Binder mutations against a bacterial aldolase

The target was the bifunctional 4-hydroxy-2-oxoglutarate aldolase/2-dehydro-3-deoxy-phosphogluconate aldolase from Bacillota.

Target sequence: MKQAILTKMMDGGVVAVVRKIDRDKVMQVIEAIVDGGISGIEITLDSDGALDMIREANLAFKGQAVVGAGTVLDAQSANMAIHAGAEFIFSPTMNTETILTANRYGKIVIPGVFTPTEILQAQQAGADLVKIFPASVLGPTFIKDVKGPLAHVNMMPTGGVSLSNTAEYIRAGAAAVGVGGSLLRKDLIAEKRYSELQSLAKQYCDEVQKGRHALVNSN

Starting minibinder: MDERLEKLLEKFEEKVKGMSKEEMAEFIKSFIEALNSPEFRELFPYEFVEEIKEDAEEFLEWLENGYLSEEEIKRQAAGYFLAYALMEEYLEEQ

Co-folded model of the target and the binder:
Amino acid sequence: MKQAILTKMMDGGVVAVVRKIDRDKVMQVIEAIVDGGISGIEITLDSDGALDMIREANLAFKGQAVVGAGTVLDAQSANMAIHAGAEFIFSPTMNTETILTANRYGKIVIPGVFTPTEILQAQQAGADLVKIFPASVLGPTFIKDVKGPLAHVNMMPTGGVSLSNTAEYIRAGAAAVGVGGSLLRKDLIAEKRYSELQSLAKQYCDEVQKGRHALVNSN
Amino acid sequence: MDERLEKLLEKFEEKVKGMSKEEMAEFIKSFIEALNSPEFRELFPYEFVEEIKEDAEEFLEWLENGYLSEEEIKRQAAGYFLAYALMEEYLEEQ
Repeated sequence: MKQAILTKMMDGGVVAVVRKIDRDKVMQVIEAIVDGGISGIEITLDSDGALDMIREANLAFKGQAVVGAGTVLDAQSANMAIHAGAEFIFSPTMNTETILTANRYGKIVIPGVFTPTEILQAQQAGADLVKIFPASVLGPTFIKDVKGPLAHVNMMPTGGVSLSNTAEYIRAGAAAVGVGGSLLRKDLIAEKRYSELQSLAKQYCDEVQKGRHALVNSN
Repeated sequence: MDERLEKLLEKFEEKVKGMSKEEMAEFIKSFIEALNSPEFRELFPYEFVEEIKEDAEEFLEWLENGYLSEEEIKRQAAGYFLAYALMEEYLEEQ
């Protein structure tokens, strides 16, 4: 169960961060990016009506995308999100109680980490993959350097990920990328330009595949 | 890992250890202001700056509302000090 969900979430290689999107648009936005090939949907708990959004999206996109919760700041919030239907828990910090709570329910947990020591501690606490911050200023070289001694840790750079650097992060050894506003552009959403959102989501997925093909061919 | 990067991380971890919540909030506000400056906007891609700014604004909200432990706050703040230092260094090299 958990391993199949992790495989599905990472198959497309992009986790879309859905933060504070208007309730009257959010389901159409998610539909557009799922139709574009994105298979990981993170709904942040600081979004208005987040638990209801998680429940609705989980039902609507079952079998197409994995829906999880982001901005999960403690174990109680993790518990609430899990009972709303979240299949993964993204926490911005390394919080052991949150990790244990997600694992108790067989849910994927993704703590935010900063140093190689934190990466190892998160893995030892049972994290399934780690969010790397600040990915944008450390660049793909950091991922490559950490991946060497921590080869079995799945890493997801987040923050400052764009079309121009996605393939490079994947080539450096990232398992997936987390993408927020550069994918879920406020102008496209405000103007209900859902076909352009779908196209943009496809471009991100294509960049992941480009990185994966380059990695396989160079090995 | 780059020895220089490791030393910078240690420096900022030690720096934030002695900072108050108010001092960290003031730094994050300064960083957000810098991210809006023409210098950073012209040098770094739009989506790059916007995602970092959104992350920093979210952290500021958590800090001001007391959502994180002191340890979590200081760990995150050190990351922002590092991010700002690296971006300024890149700017100065142009």

All structures and binding outcomes here were computer predictions, and none was measured.

Candidate 1 put phenylalanine in place of binder Glu13 and Glu58, and leucine in place of Glu61. Glu13 had grazed target Thr115. Glu58 and Glu61 had formed salt bridges with target Arg19 and Lys20, respectively, both near the like-charged Asp46, and Glu58 had hydrogen-bonded to Thr71. Predicted affinity decreased, and no reliable pose emerged. Greasy side chains probably suited this charged patch poorly.

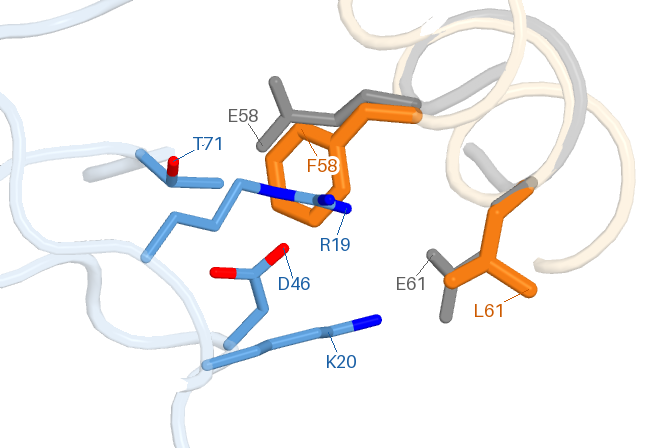
Phe58 and Leu61 overlaid on the parent's pose near target Arg19, Lys20 and Asp46, with old side chains gray, new ones orange and target residues blue. In every panel, a dashed line is a polar contact in that particular model; some don't hold up in repeat predictions, and the text doesn't count them.

Candidate 2 had alanine in place of Glu71, which lacked steady target contact, and glutamine in place of Arg75, which had packed and salt-bridged with target Glu118. It was predicted to bind more tightly and became the parent. Gln75 still packed against Glu118 and Ala71 made no lasting contact, so the salt bridge appeared dispensable.

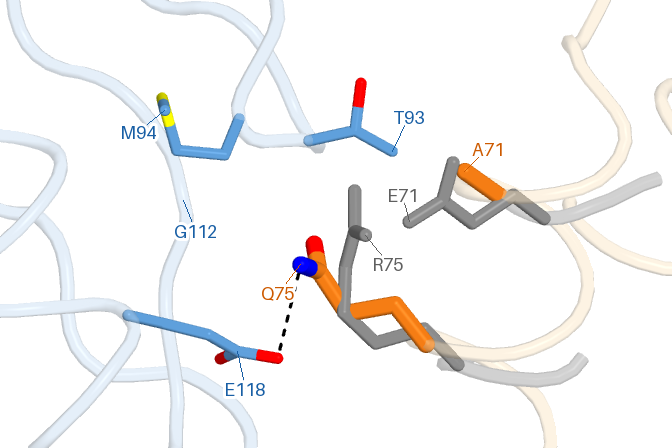
Gln75 and Ala71, with target Thr93, Met94, Gly112 and Glu118.

Candidate 3 carried alanine in place of Leu9 and threonine in place of Glu72. Leu9 had rested on target Phe114 and Thr115, while Glu72 had hydrogen-bonded to target Thr93 and Asn95. It ranked far lower, without a dependable pose. Shortening either side chain could have removed an anchor.

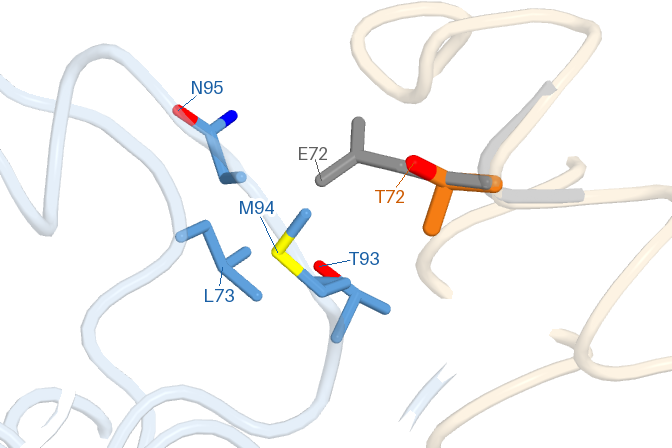
Thr72 overlaid on the parent's pose near target Thr93 and Asn95.

Candidate 4 placed lysine at Trp62, whose ring had covered target Thr71, Leu73 and Pro92, and asparagine at Glu72, the partner of target Thr93 and Asn95. A much weaker binder was expected, and its placement was uncertain. Lysine presumably could not replace the broad ring, and asparagine lacked the carboxylate.

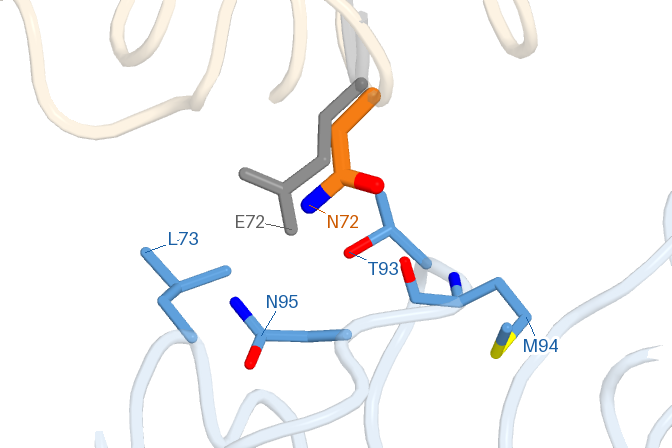
Asn72 overlaid on the parent's pose near target Thr93 and Asn95.

Candidate 5 had methionine in place of Phe48, aspartate in place of Glu51 and valine in place of Ala78. Phe48 had touched target Ser136 and Val137, Glu51 had hydrogen-bonded to the target's Gly160 backbone, and Ala78 had no regular partner. Predicted affinity increased, making this the parent. Met48 kept its contacts and added Gly160, while Asp51 kept the bond and packed against Gly159 and Gly160. Val78 gained none. Flexible or shorter side chains may have fitted this glycine-rich loop more closely.

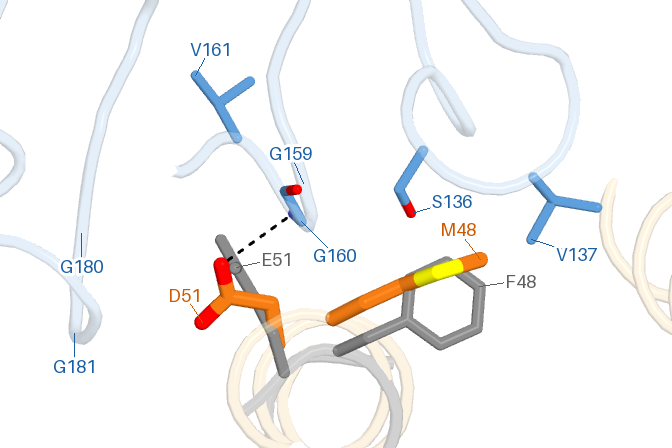
Asp51 and Met48, with target Ser136, Val137, Gly159 and Gly160.

Candidate 6 put asparagine in place of Glu58, which had paired with target Arg19 while lying near Asp46. The predicted effect was positive, and the mutation was carried forward. Asn58 only brushed Arg19, but binder Glu54 now packed against that arginine. A neutral amide probably relieved repulsion from Asp46 while staying polar, unlike the earlier phenylalanine.

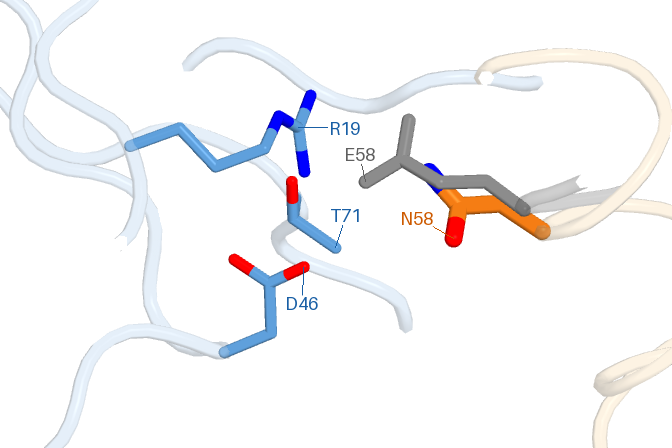
Asn58, with target Arg19, Asp46 and Thr71.

Candidate 7 had tyrosine in place of Asp55, which had touched target Phe133, and lysine in place of Gln75. In this parent, Gln75 had hydrogen-bonded to the target backbone at Met94 and Gly112, besides touching Glu118. The candidate was predicted to bind more weakly. Tyr55 reached both Phe133 and Gly159, but Lys75 merely skimmed Glu118 and Gln121. Losing the backbone bonds was a plausible cause.

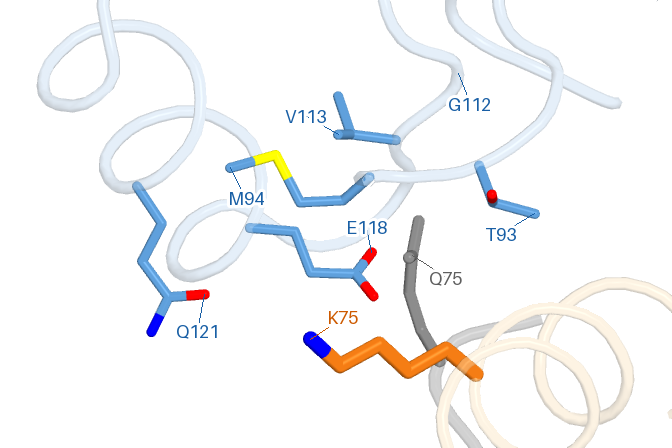
Lys75, with target Met94, Gly112, Glu118 and Gln121.

Candidate 8 carried phenylalanine in place of Asp55, valine in place of Trp62 and leucine in place of Glu72. The old residues had met target Phe133, the Leu73 patch and the Thr93/Asn95 pair, respectively. It ranked lower, and the binder shifted. Phe55 lay against target Pro92 and Phe133, Val62 grazed Thr93, and Leu72 touched Met94. Binder Leu9 lost target Phe114, and Gln75 lost Glu118. New packing apparently did not repay the missing ring and hydrogen bonds.

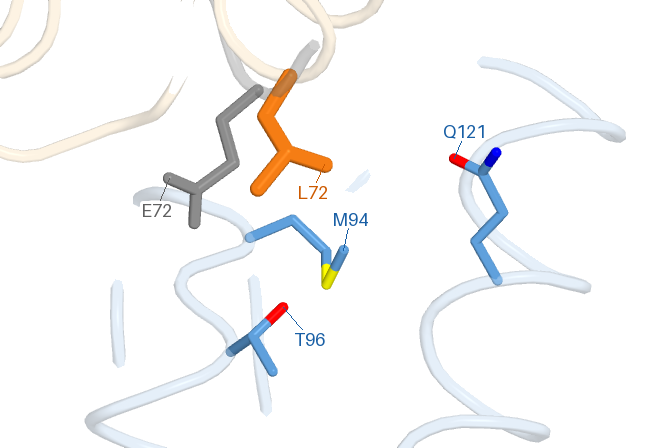
Leu72 near target Met94, Thr96 and Gln121, with the parent overlaid on the new pose.

Candidate 9 had lysine in place of Gln75, the residue bonded to the target backbone, and valine in place of Ala83, which had touched target Val137. Predicted affinity fell. Lys75 packed on Glu118 and bonded to Gln121, again without the backbone bonds. Val83 added Pro134, but binder Tyr80 lost target Phe133. Either loss could have mattered.

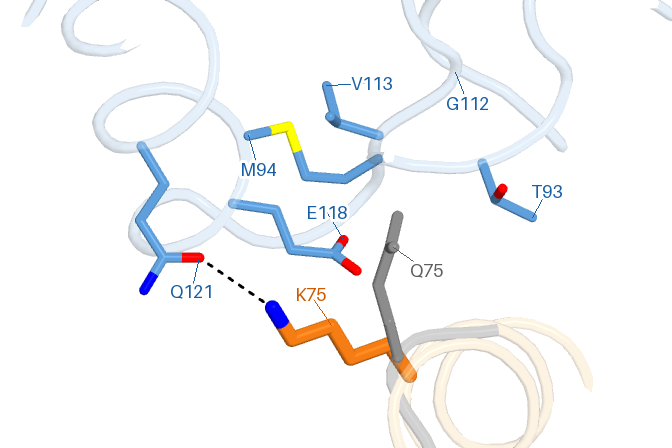
Lys75, with target Met94, Gly112, Glu118 and Gln121.

Candidate 10 put asparagine in place of Gln76 and isoleucine in place of Tyr80. Gln76 had bonded to the backbone of target Pro92 and touched Thr93, and Tyr80 had leaned on target Phe133. It was expected to be a far weaker binder. Asn76 kept only Thr93, and Ile80 held no steady contact. The shorter amide and the early-branching isoleucine probably fell short of their partners.

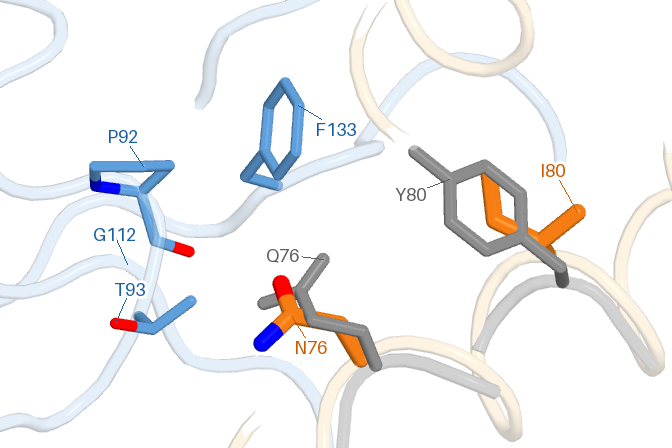
Asn76 and Ile80, with target Pro92, Thr93 and Phe133.

Candidate 11 had glutamine in place of Met1, which had packed against target Pro116 and Phe142, and leucine in place of Glu72, the partner of target Thr93 and Asn95. The predicted effect was strongly negative, with no trustworthy pose. Both mutations plausibly mismatched their sites, one polar on a hydrophobic patch and the other unable to hydrogen-bond.

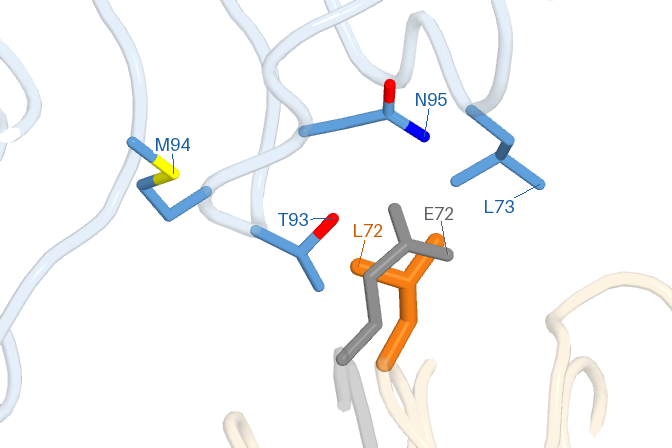
Leu72, with target Leu73, Thr93, Met94 and Asn95.

Candidate 12 placed methionine at Gly79, which had grazed target Pro134, and phenylalanine at Ala83, beside target Val137. Weaker binding was predicted. Met79 reached Phe114, Phe133 and Pro134, and Phe83 touched Pro134 and Val137. However, binder Met48, Asp51 and Tyr80 lost target Val137, Gly159 and Phe133, respectively. The added bulk may have propped the surfaces apart.

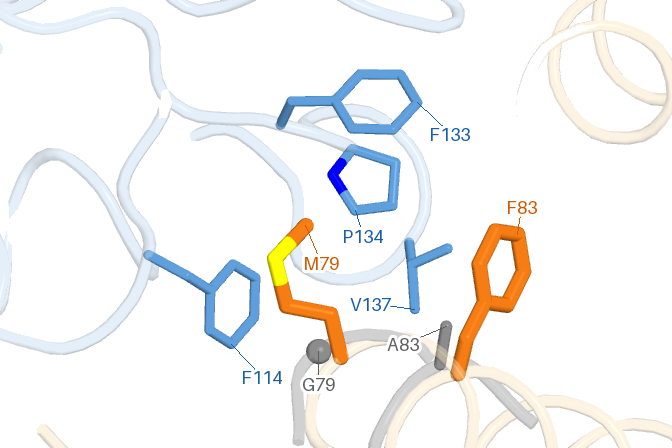
Phe83 and Met79, with target Phe114, Phe133, Pro134 and Val137.

Candidate 13 had tyrosine in place of Leu68, which had lightly touched target Leu73 and Thr93, and lysine in place of Tyr80, the partner of target Phe133. Predicted affinity dropped sharply, and the pose was unresolved. A charge against Phe133 was probably unfavorable, though Tyr68 might also have crowded the interface.

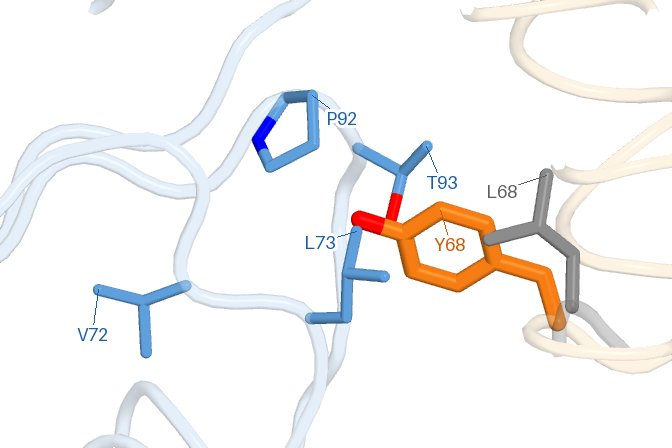
Tyr68 overlaid on the parent's pose near target Leu73 and Thr93.

Candidate 14 put leucine in place of Tyr80, again beside target Phe133, and arginine in place of Tyr90, which had no stable contact. It ranked higher and became the parent. Leu80 retained Phe133, unlike the earlier isoleucine, while Arg90 found no steady partner. An aromatic ring thus seemed unnecessary at position 80, but the contacts did not explain the gain.

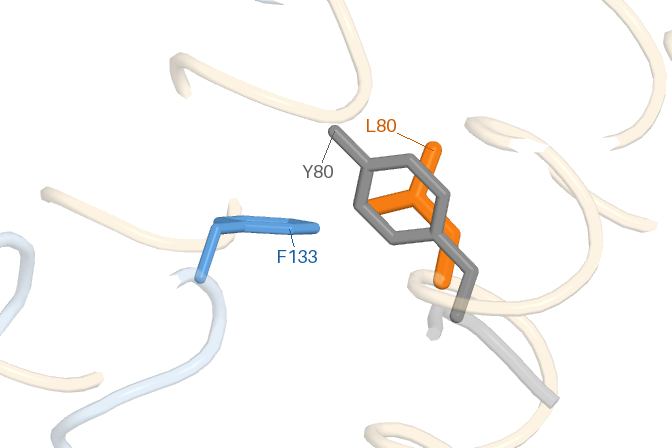
Leu80, with target Phe133.

Candidate 15 had methionine in place of Tyr67, which had rested on target Leu73, and aspartate in place of Glu72, bonded to target Thr93 and Asn95. Predicted affinity was about unchanged, so the parent stayed. Both new residues preserved those contacts. Given the earlier threonine, asparagine and leucine variants, the carboxylate at position 72 seemed more important than its reach.

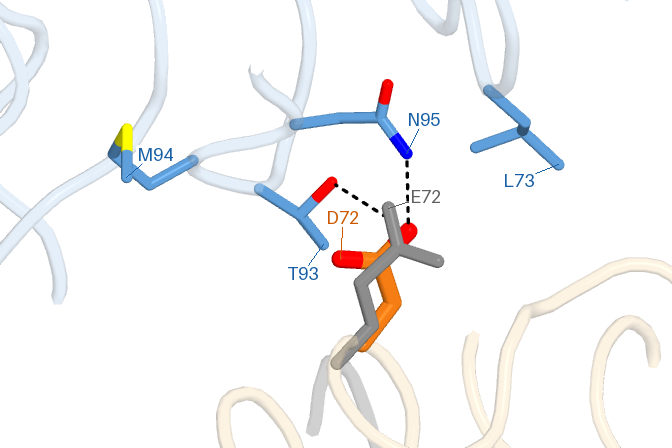
Asp72, with target Thr93 and Asn95.

Candidate 16 put asparagine in place of Glu47, which had touched target Ser182. It ranked about level with the parent and was not kept. Asn47 bonded instead to the target backbone at Gly160 and Val161, apparently an even trade.

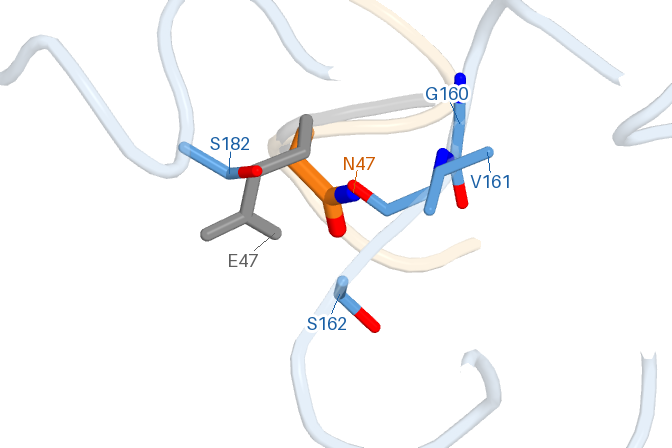
Asn47, with target Gly160, Val161 and Ser182.

Candidate 14 was the best overall, with a confidently modelled interface and much tighter predicted binding than the start. It carried Met48, Asp51, Asn58, Ala71, Gln75, Val78, Leu80 and Arg90.

Final minibinder: MDERLEKLLEKFEEKVKGMSKEEMAEFIKSFIEALNSPEFRELFPYEMVEDIKEDAENFLEWLENGYLSEAEIKQQAVGLFLAYALMEERLEEQ

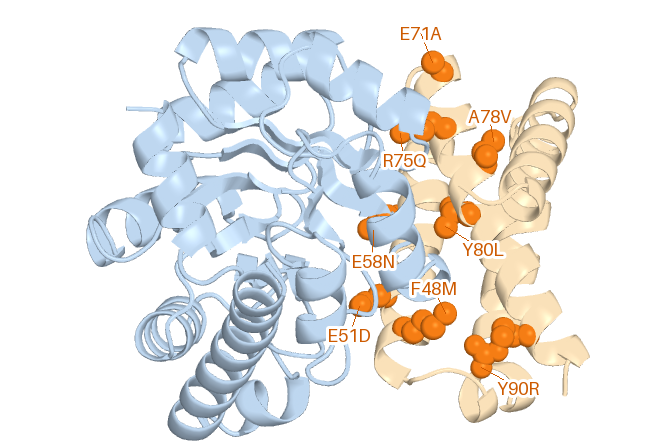
The final complex, with the target pale blue, the binder pale orange and mutated side chains as orange spheres.

Most mutations came in groups, so preferences at single positions remained inferences. The predictions favored hydrophobic binder residues over the target's nonpolar patches: Met1 and Leu5 at Phe142, Trp62 at Leu73 and Pro92, Leu80 at Phe133, Leu82 at Phe114, and Met48, Leu86 and Met87 at Val137. On the polar side, they favored an acid at binder position 72 for target Thr93 and Asn95, glutamines at 75 and 76 and aspartate at 51 for the target backbone, and neutral asparagine at 58 near target Asp46. They disfavored designs that removed Trp62, shortened Leu9 or Gln76, put lysine at 75, put lysine or isoleucine at 80, or added bulk at 55, 79 or 83.